# Fitting a minibinder to a 2'-5' RNA ligase

The starting design is a 73-residue minibinder modelled against a 2'-5' RNA ligase from the Microgenomates group. All structures and binding outcomes here are computed predictions, and none comes from an experiment.

Target: MEPHITIAGNIEEDLNFIEDISKKLISSKKEFKVSLGEVSFSTTYFQSVFVRVRSQASLMQLNMDLKEAFGLDNDVFMPHMSLFYGDHDMDTREKIAKEISSLYGSFMVKEVIIVPSTKNPREWEHLKTISLEN

Starting design: MSEEDRKYARIVLPLDFDPSKKKVLRKTRRALGKSILENGFNPSLEFVAEGLYFNSKEEIEKYLEEGEEKGEF

Modelled complex:
Amino acid sequence: MEPHITIAGNIEEDLNFIEDISKKLISSKKEFKVSLGEVSFSTTYFQSVFVRVRSQASLMQLNMDLKEAFGLDNDVFMPHMSLFYGDHDMDTREKIAKEISSLYGSFMVKEVIIVPSTKNPREWEHLKTISLEN
Amino acid sequence: MSEEDRKYARIVLPLDFDPSKKKVLRKTRRALGKSILENGFNPSLEFVAEGLYFNSKEEIEKYLEEGEEKGEF
């Protein structure tokens, strides 16, 4: 899987339903910019050591819309780009986060991708690609 | 049973890194690899930046050595 930001996870629905709903929500939205920032760490396998993504209205709204459409938990959205996964100890995660510190850059979001939600990112093939409006 | 019945899915935004930003990612992975080797290693270790995955400590060591030889870092 290439570098990415997860905007909705663990959608337990039929793939055709996910595709249909996601197209309706996403295809009319304008492309938008996201910005990377500081390296941080957290406590789970998939939120191990990562780069924080700055909050941005279009990004945050897209997360809200997708969670509502698929009936997902309305927990706090922390947009991020993972550097690595795994159940490493907290001292290791902290040391690595401090050594790297930050990874700045801005990117235009032009598309979203639907991938399998498996534990092995090697299996995350592009099931569907949906373009935003330019 | 359809294939959709067996899977959860994620929706993700891919980030398109140009060649100069890809070098910064490789430097970041160099620092990650060195720190993991110094602080301990788990055989199930996975690097997700640029989609690289390692199954052993020896694979990380080889990756770091080859990157230094090629001037990729």
């Amino acid at each position: 899987m290439e570098p990415h930001i997860t905007i909705a996870g663990n959608i337990e629905e039929d793939l055709n339903f996910i595709e249909d709903i996601s197209k309706k929500l996403i295809s009319s939205k304008k492309e938008f910019k996201v910005s990377l920032g500081e390296v941080s760490f957290s406590t789970t396998y998939f939120q191990s050591v990562f780069v924080r993504v700055r909050s941005q209205a279009s990004l945050m709204q897209l997360n809200m819309d997708l969670k509502e459409a698929f009936g997902l938990d309305n927990d706090v959205f922390m947009p991020h780009m993972s550097l690595f996964y795994g159940d490493h100890d907290m001292d290791t995660r902290e040391k690595i986060a401090k050594e790297i510190s930050s990874l700045y850059g801005s990117f235009m979001v032009k598309e979203v991708i639907i991938v399998p939600s498996t534990k092995n990112p090697r299996e995350w093939e592009h099931l569907k690609t949906i373009s935003l409006e330019n | 049973m359809s294939e959709e019945d067996r899977k959860y899915a994620r929706i993700v935004l891919p980030l398109d890194f140009d060649p100069s930003k890809k070098k910064v990612l490789r430097k970041t992975r160099r620092a990650l690899g060195k720190s993991i080797l110094e602080n301990g290693f788990n055989p199930s270790l996975e690097f997700v930046a640029e989609g690289l995955y390692f199954n052993s400590k020896e694979e990380i060591e080889k990756y770091l050595e080859e990157g230094e030889e090629k001037g990729e870092f």

The binder's first strand, A9 to P14, forms backbone hydrogen bonds with two stretches of the target, around I7 and V115. In the following loop, binder L15 and F17 rest on target P3, M81 and F107. The binder's second helix lies along a hydrophobic patch made of target L83, F84, I96, I100 and L103. Farther on, binder E46 pairs with the backbone of target Y85, and binder Y53 leans on target P121 and R122.

Each variant is built on the working design, the best so far, and compared with it. Substitutions always refer to the binder.

## 1. Y8K + A9I + F41E

Y8K + A9I + F41E is predicted to boost binding greatly. K8, in the loop before the first strand, keeps its backbone bond to target S117 and puts a positive charge by target E12. I9 keeps the strand pairing and reaches target I18, which alanine did not. Loop residue 41, previously without a steady partner, hydrogen-bonds to target H88, though it sits near the like-charged D89. The credit cannot be divided here, and all three enter the working design.

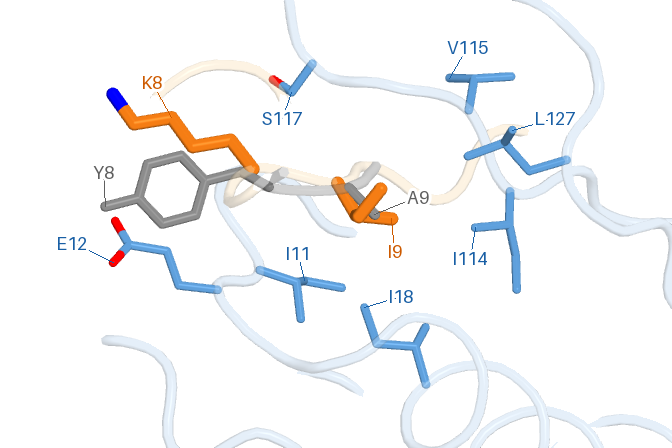
A9I and Y8K near target I11, E12, I18 and S117, with old side chains gray, new ones orange and target residues blue. Here and below, any dashes link polar atoms that lie close in one sampled model; some don't hold up in repeat predictions, and the text doesn't count them.

## 2. K21P

K21P is disfavored by the calculation. In the second helix, lysine lies against target L103 and F107, whereas proline touches P3 instead. Losing that long side chain probably costs packing, and proline may also strain the helix. K21 stays.

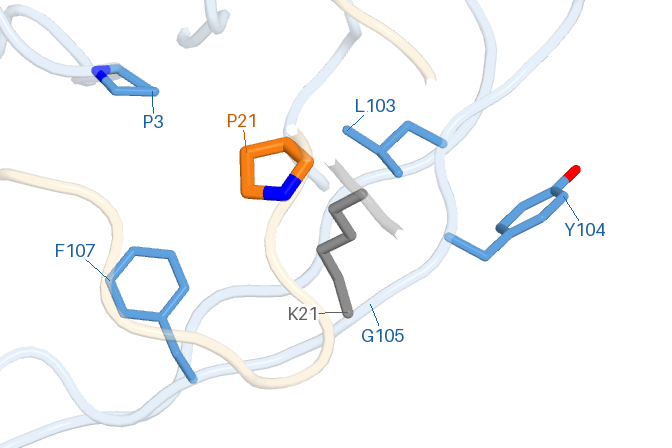
K21P with target P3, L103 and F107.

## 3. K8Y + E41F

K8Y + E41F is expected to hurt badly. Tyrosine still meets target E12 and S117 but brings no charge, and F41 gives up the hydrogen bond to target H88. Since I9 remains in this rejected variant, it apparently cannot sustain the earlier gain alone.

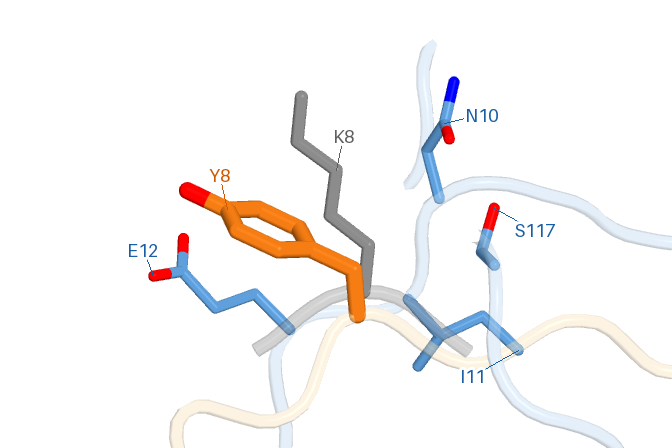
K8Y with target N10, E12 and S117.

## 4. T28S + L45I

T28S + L45I is predicted to be advantageous, and both are carried forward. In the second helix, the smaller serine keeps target L83 and I100 but lets go of F84. In the second strand, isoleucine settles against target H88, which leucine only grazed, while binder E41 loses its bond to that histidine. Isoleucine's branched shape suits strands, but either substitution could be responsible.

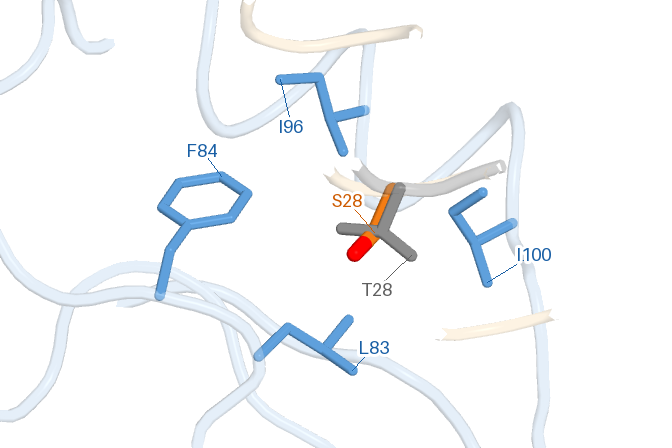
T28S with target L83, F84, I96 and I100.

## 5. R29M

R29M is expected to help. Arginine at this helix position has no lasting partner, while methionine packs against target F84, and binder S28 regains contact with the same ring. A flexible, nonpolar side chain plausibly covers an aromatic surface better than a charged one. M29 joins the working design.

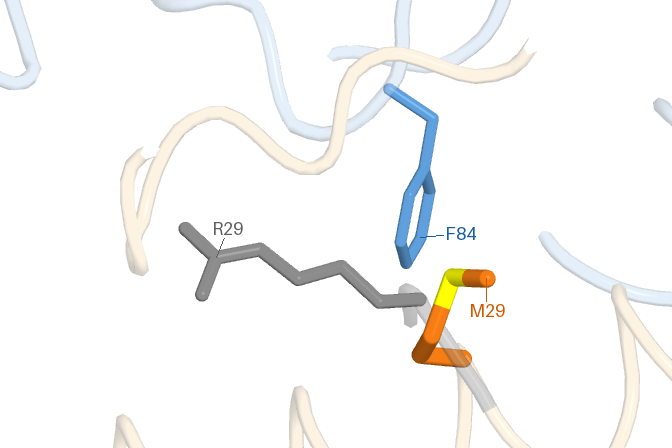
R29M beside target F84.

## 6. S35Y

S35Y is predicted to diminish binding. Farther along the helix, serine hydrogen-bonds to target K95; tyrosine trades that bond for packing on target T92, K95 and I96. Binder K21 and L25 also lose contacts, suggesting that the bulky ring shifts the helix. Serine is retained.

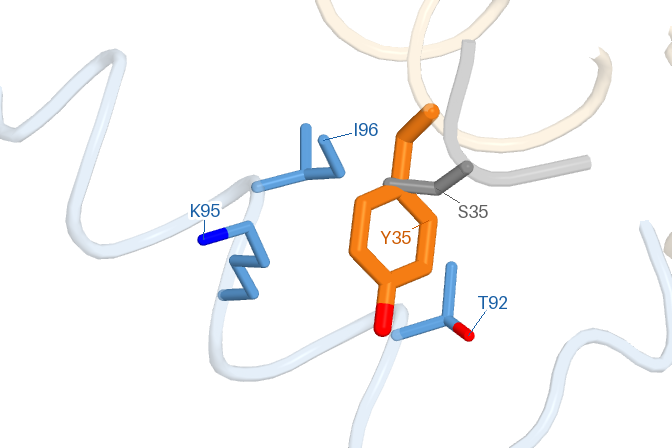
S35Y with target T92, K95 and I96.

## 7. L25I + S28A + Y53S

L25I + S28A + Y53S is predicted to be tolerated, with no clear gain or loss. In the helix, I25 still meets target L83 and L103, and A28 still meets target F84 and I100. In the third strand, S53 only brushes target N120 and R122, where tyrosine rested on R122. Opposing effects could be cancelling. The working design is unchanged.

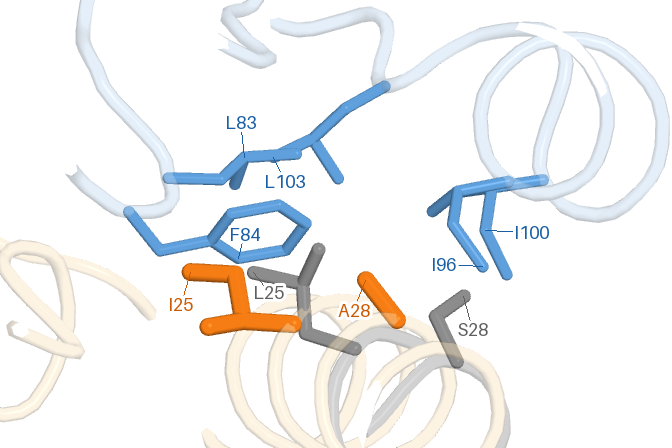
S28A and L25I with target L83, F84, I100 and L103.

## 8. K8Y

K8Y on its own is strongly disfavored by the calculation. Tyrosine keeps the backbone bond to target S117 and the contact with E12, and even adds target N10. The likeliest loss is lysine's charge beside the acidic E12, although no salt bridge is seen. With its value now isolated, K8 stays.

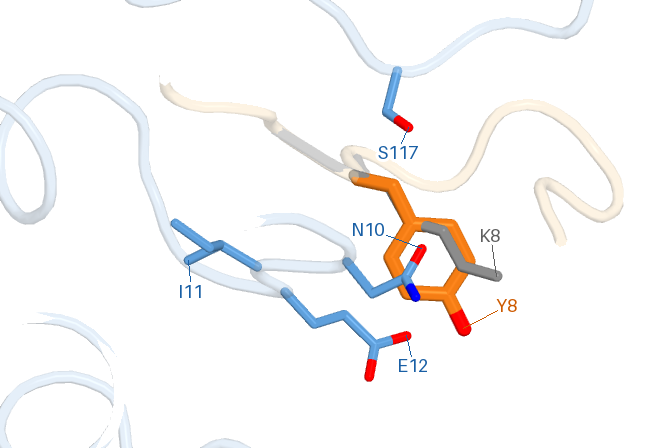
K8Y next to target N10, E12 and S117.

## 9. E46Q

E46Q is predicted to be highly damaging. This second-strand position keeps its backbone pairing with target Y85 and gains a hydrogen bond to target Y45, but loses contact with target R122. Glutamine is nearly the same shape as glutamate, so the negative charge near that arginine is probably what matters. E46 is kept.

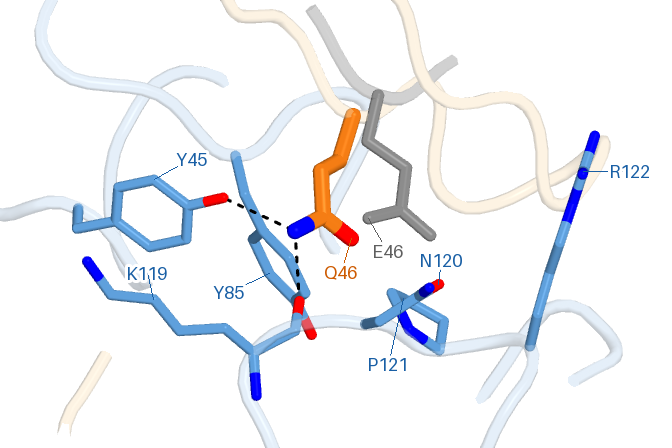
E46Q with target Y45, Y85 and R122.

## 10. L32R

L32R is expected to hurt severely. Leucine sits in the helix against target F84, H88 and I96. Arginine forms a salt bridge with target E99, but drops H88 and comes close to the positive K95. The new ion pair apparently cannot pay for putting a charge on a hydrophobic patch, and leucine remains.

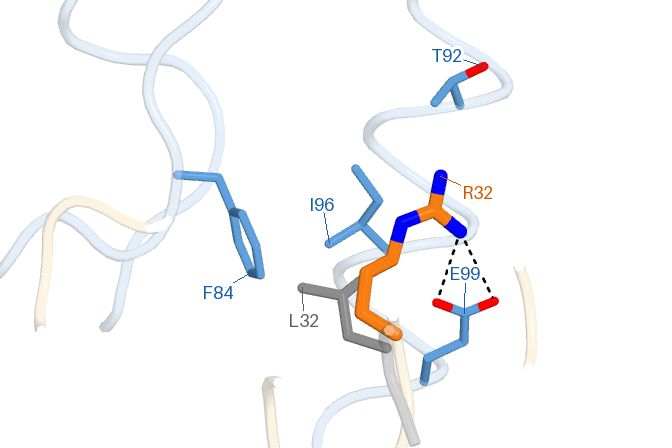
L32R with target F84, I96 and E99, the old binder laid onto the new pose.

## 11. R10K + L25I + Y53S

R10K + L25I + Y53S leaves predicted binding about the same, and is not adopted. In the first strand, K10 keeps the backbone pairing with target V115 and packs on T6 and W124, but lacks arginine's hydrogen bond to target S117. I25 adds target M81, and S53 hydrogen-bonds to target N120 and R122. These gains and losses may offset one another.

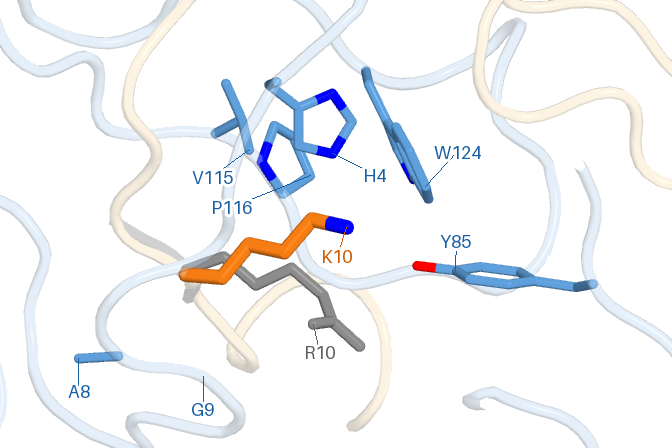
R10K with target Y85, V115 and W124.

## 12. Y53S

Y53S alone is favored by the calculation and enters the working design. Serine exchanges the ring's packing on target R122 for a hydrogen bond to N120, so a small polar group seems to suit this target loop. Its companions in variants 7 and 11 presumably masked the benefit. L25I appears in both, making it a suspect, though an unproven one.

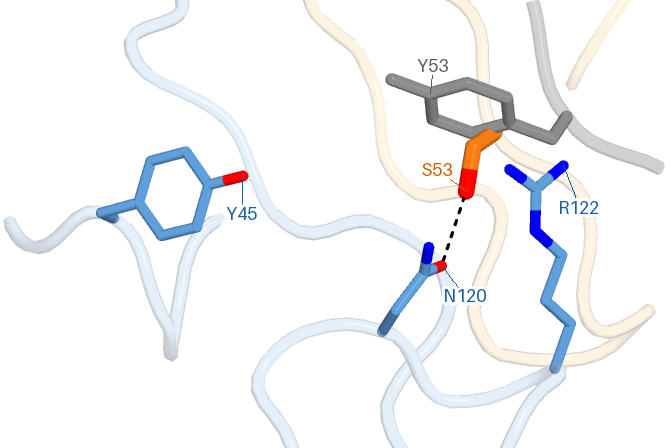
Y53S with target Y45, N120 and R122.

## 13. M29R

M29R is predicted to be damaging. Arginine again finds no steady partner, and target F84 loses contact with both binder positions 28 and 29. This mirrors variant 5 and supports the case for a nonpolar side chain here, so M29 stays.

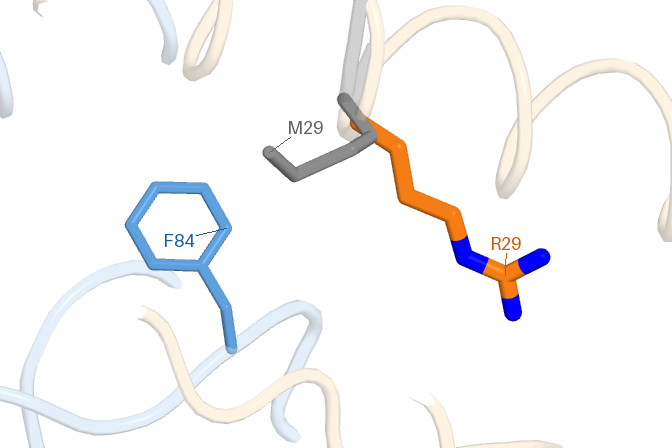
M29R beside target F84.

## 14. F17P + A31L + E50D

F17P + A31L + E50D is predicted to diminish binding sharply and is set aside. Proline at loop position 17 keeps target P3 and F107 but no longer reaches L36 and M81. In the helix, L31 packs on target I96, E99 and I100, while binder S28 and M29 come off target F84. Loop position 50 loses only a glancing contact with target M1. Removing the aromatic ring and crowding the helix are both plausible causes.

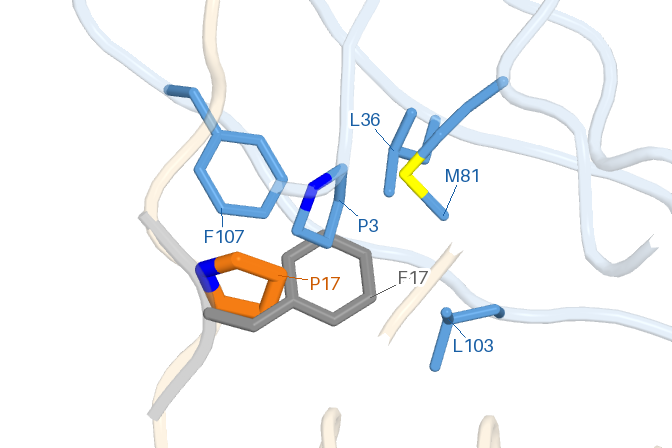
F17P with target P3, L36, M81 and F107.

## 15. K7N

K7N is expected to hurt. Both side chains, in the first helix, merely skim target I11, E12 and E13, so direct contacts do not explain the result. Longer-range attraction between lysine and the two glutamates is one possibility. K7 is retained.

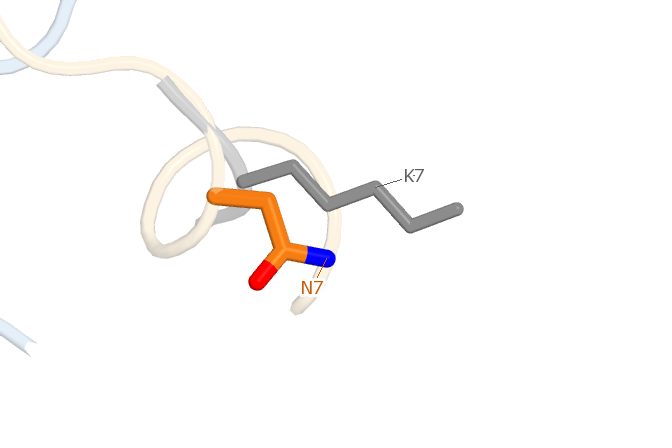
K7N, with no target residue close enough to be drawn.

## 16. M1G + K7A

M1G + K7A is disfavored by the calculation and goes no further. Position 1 has no stable contact in either form. A7 makes backbone bonds to target N10 and I11, while binder R10 loses target S117 and W124, hinting that the strand has shifted. Removing the charge at position 7 may again contribute, but the pair does not isolate it.

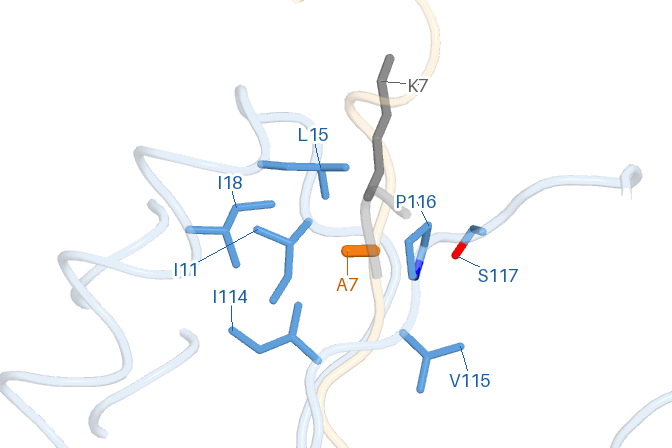
K7A with target I11, V115 and S117, the old binder laid onto the new pose.

## 17. V12I + F47M

V12I + F47M is predicted to diminish binding, so neither is kept. In the first strand, I12 preserves the pairing with target I113 but swaps target T6 for M1. In the second strand, M47 touches target F84 just as phenylalanine did. A tight fit around valine or the loss of ring-on-ring packing could account for the drop.

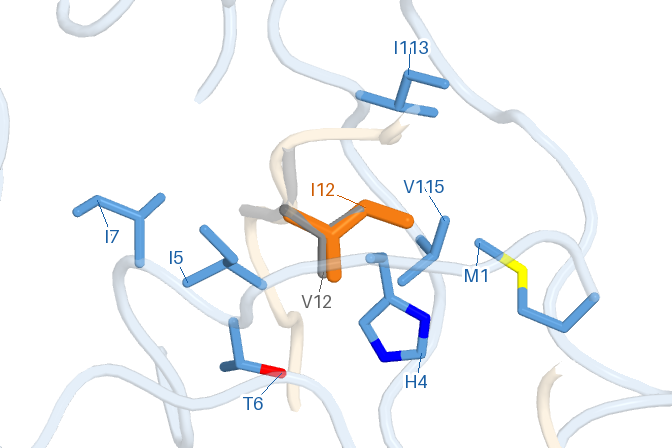
V12I with target M1, H4, T6, I113 and V115.

## 18. F47Y

F47Y is predicted to be damaging. Tyrosine still packs on target F84, and the unchanged contacts offer no explanation. The added hydroxyl may be awkward in nonpolar surroundings. Phenylalanine stays.

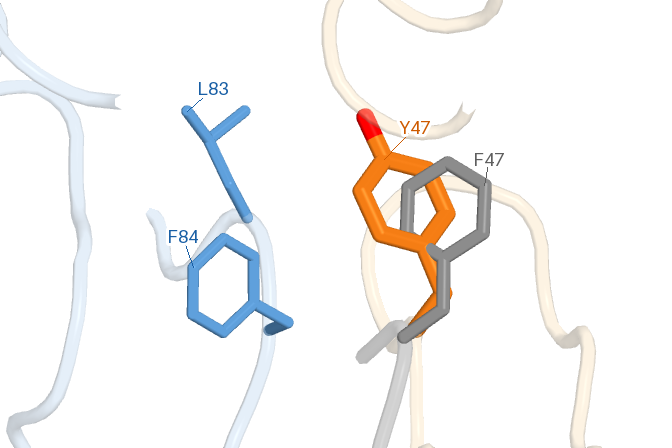
F47Y with target L83 and F84.

## 19. L25I + S28A + S35Y

L25I + S28A + S35Y is strongly disfavored by the calculation. All three lie in the second helix. I25 packs on target L103, A28 keeps target I100 but loses F84, and Y35 again replaces the hydrogen bond to target K95 with packing. Binder M29 also leaves target F84. S35Y was unfavorable alone, and its companions may further unseat the helix. None is adopted.

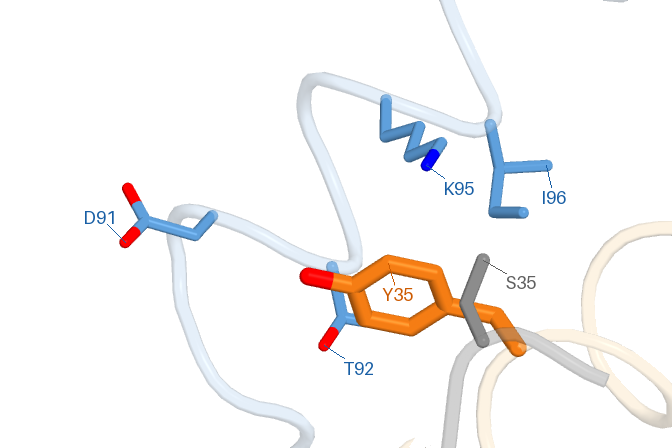
S35Y with target T92, K95 and I96.

## The final design

The best design overall is variant 12, carrying Y8K + A9I + T28S + R29M + F41E + L45I + Y53S. It is predicted to bind far better than the start, with a confidently modelled interface.

Final design: MSEEDRKKIRIVLPLDFDPSKKKVLRKSMRALGKSILENGENPSIEFVAEGLSFNSKEEIEKYLEEGEEKGEF

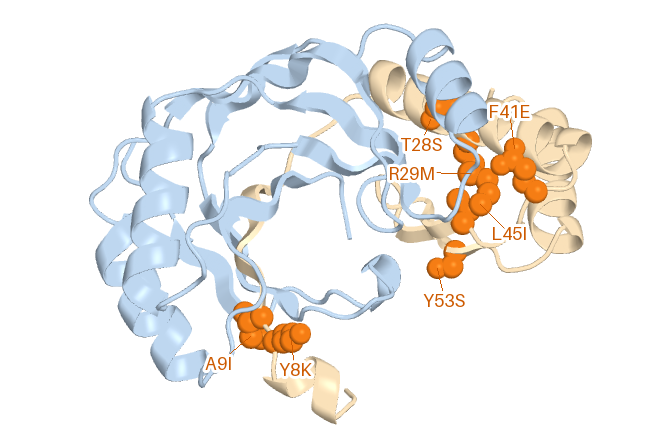
The final complex, with the target pale blue, the binder pale orange and side chains that differ from the start as orange spheres.

## What this target wants

The predictions favor a binder anchored by its first strand, with backbone bonds on both sides and nonpolar side chains at binder positions 9 and 11 to 13. L15 and F17 extend that packing over target P3, L36, M81 and F107, while binder V48 and A49 pair with the backbone of target L83.

Around target F84, the calculation prefers nonpolar cover from binder M29, L32 and F47, beside a small residue at 28. At the edges it favors matched charges and compact polar groups: lysines at 7 and 8 near target E12, glutamate at 46 near target R122, and serines at 35 and 53 for target K95 and N120. Lysine at 21 supplies a long side chain across target L103 and F107. I9, S28, E41 and I45 arrived in combinations, so their individual worth is less certain.

The predictions argue against arginine at binder positions 29 and 32, proline at 21, tyrosine at 8, 35, 47 and 53, and a neutral amide at 7 or 46. A new hydrogen bond, salt bridge or larger contact surface is not enough when it displaces a side chain that already suits its surroundings.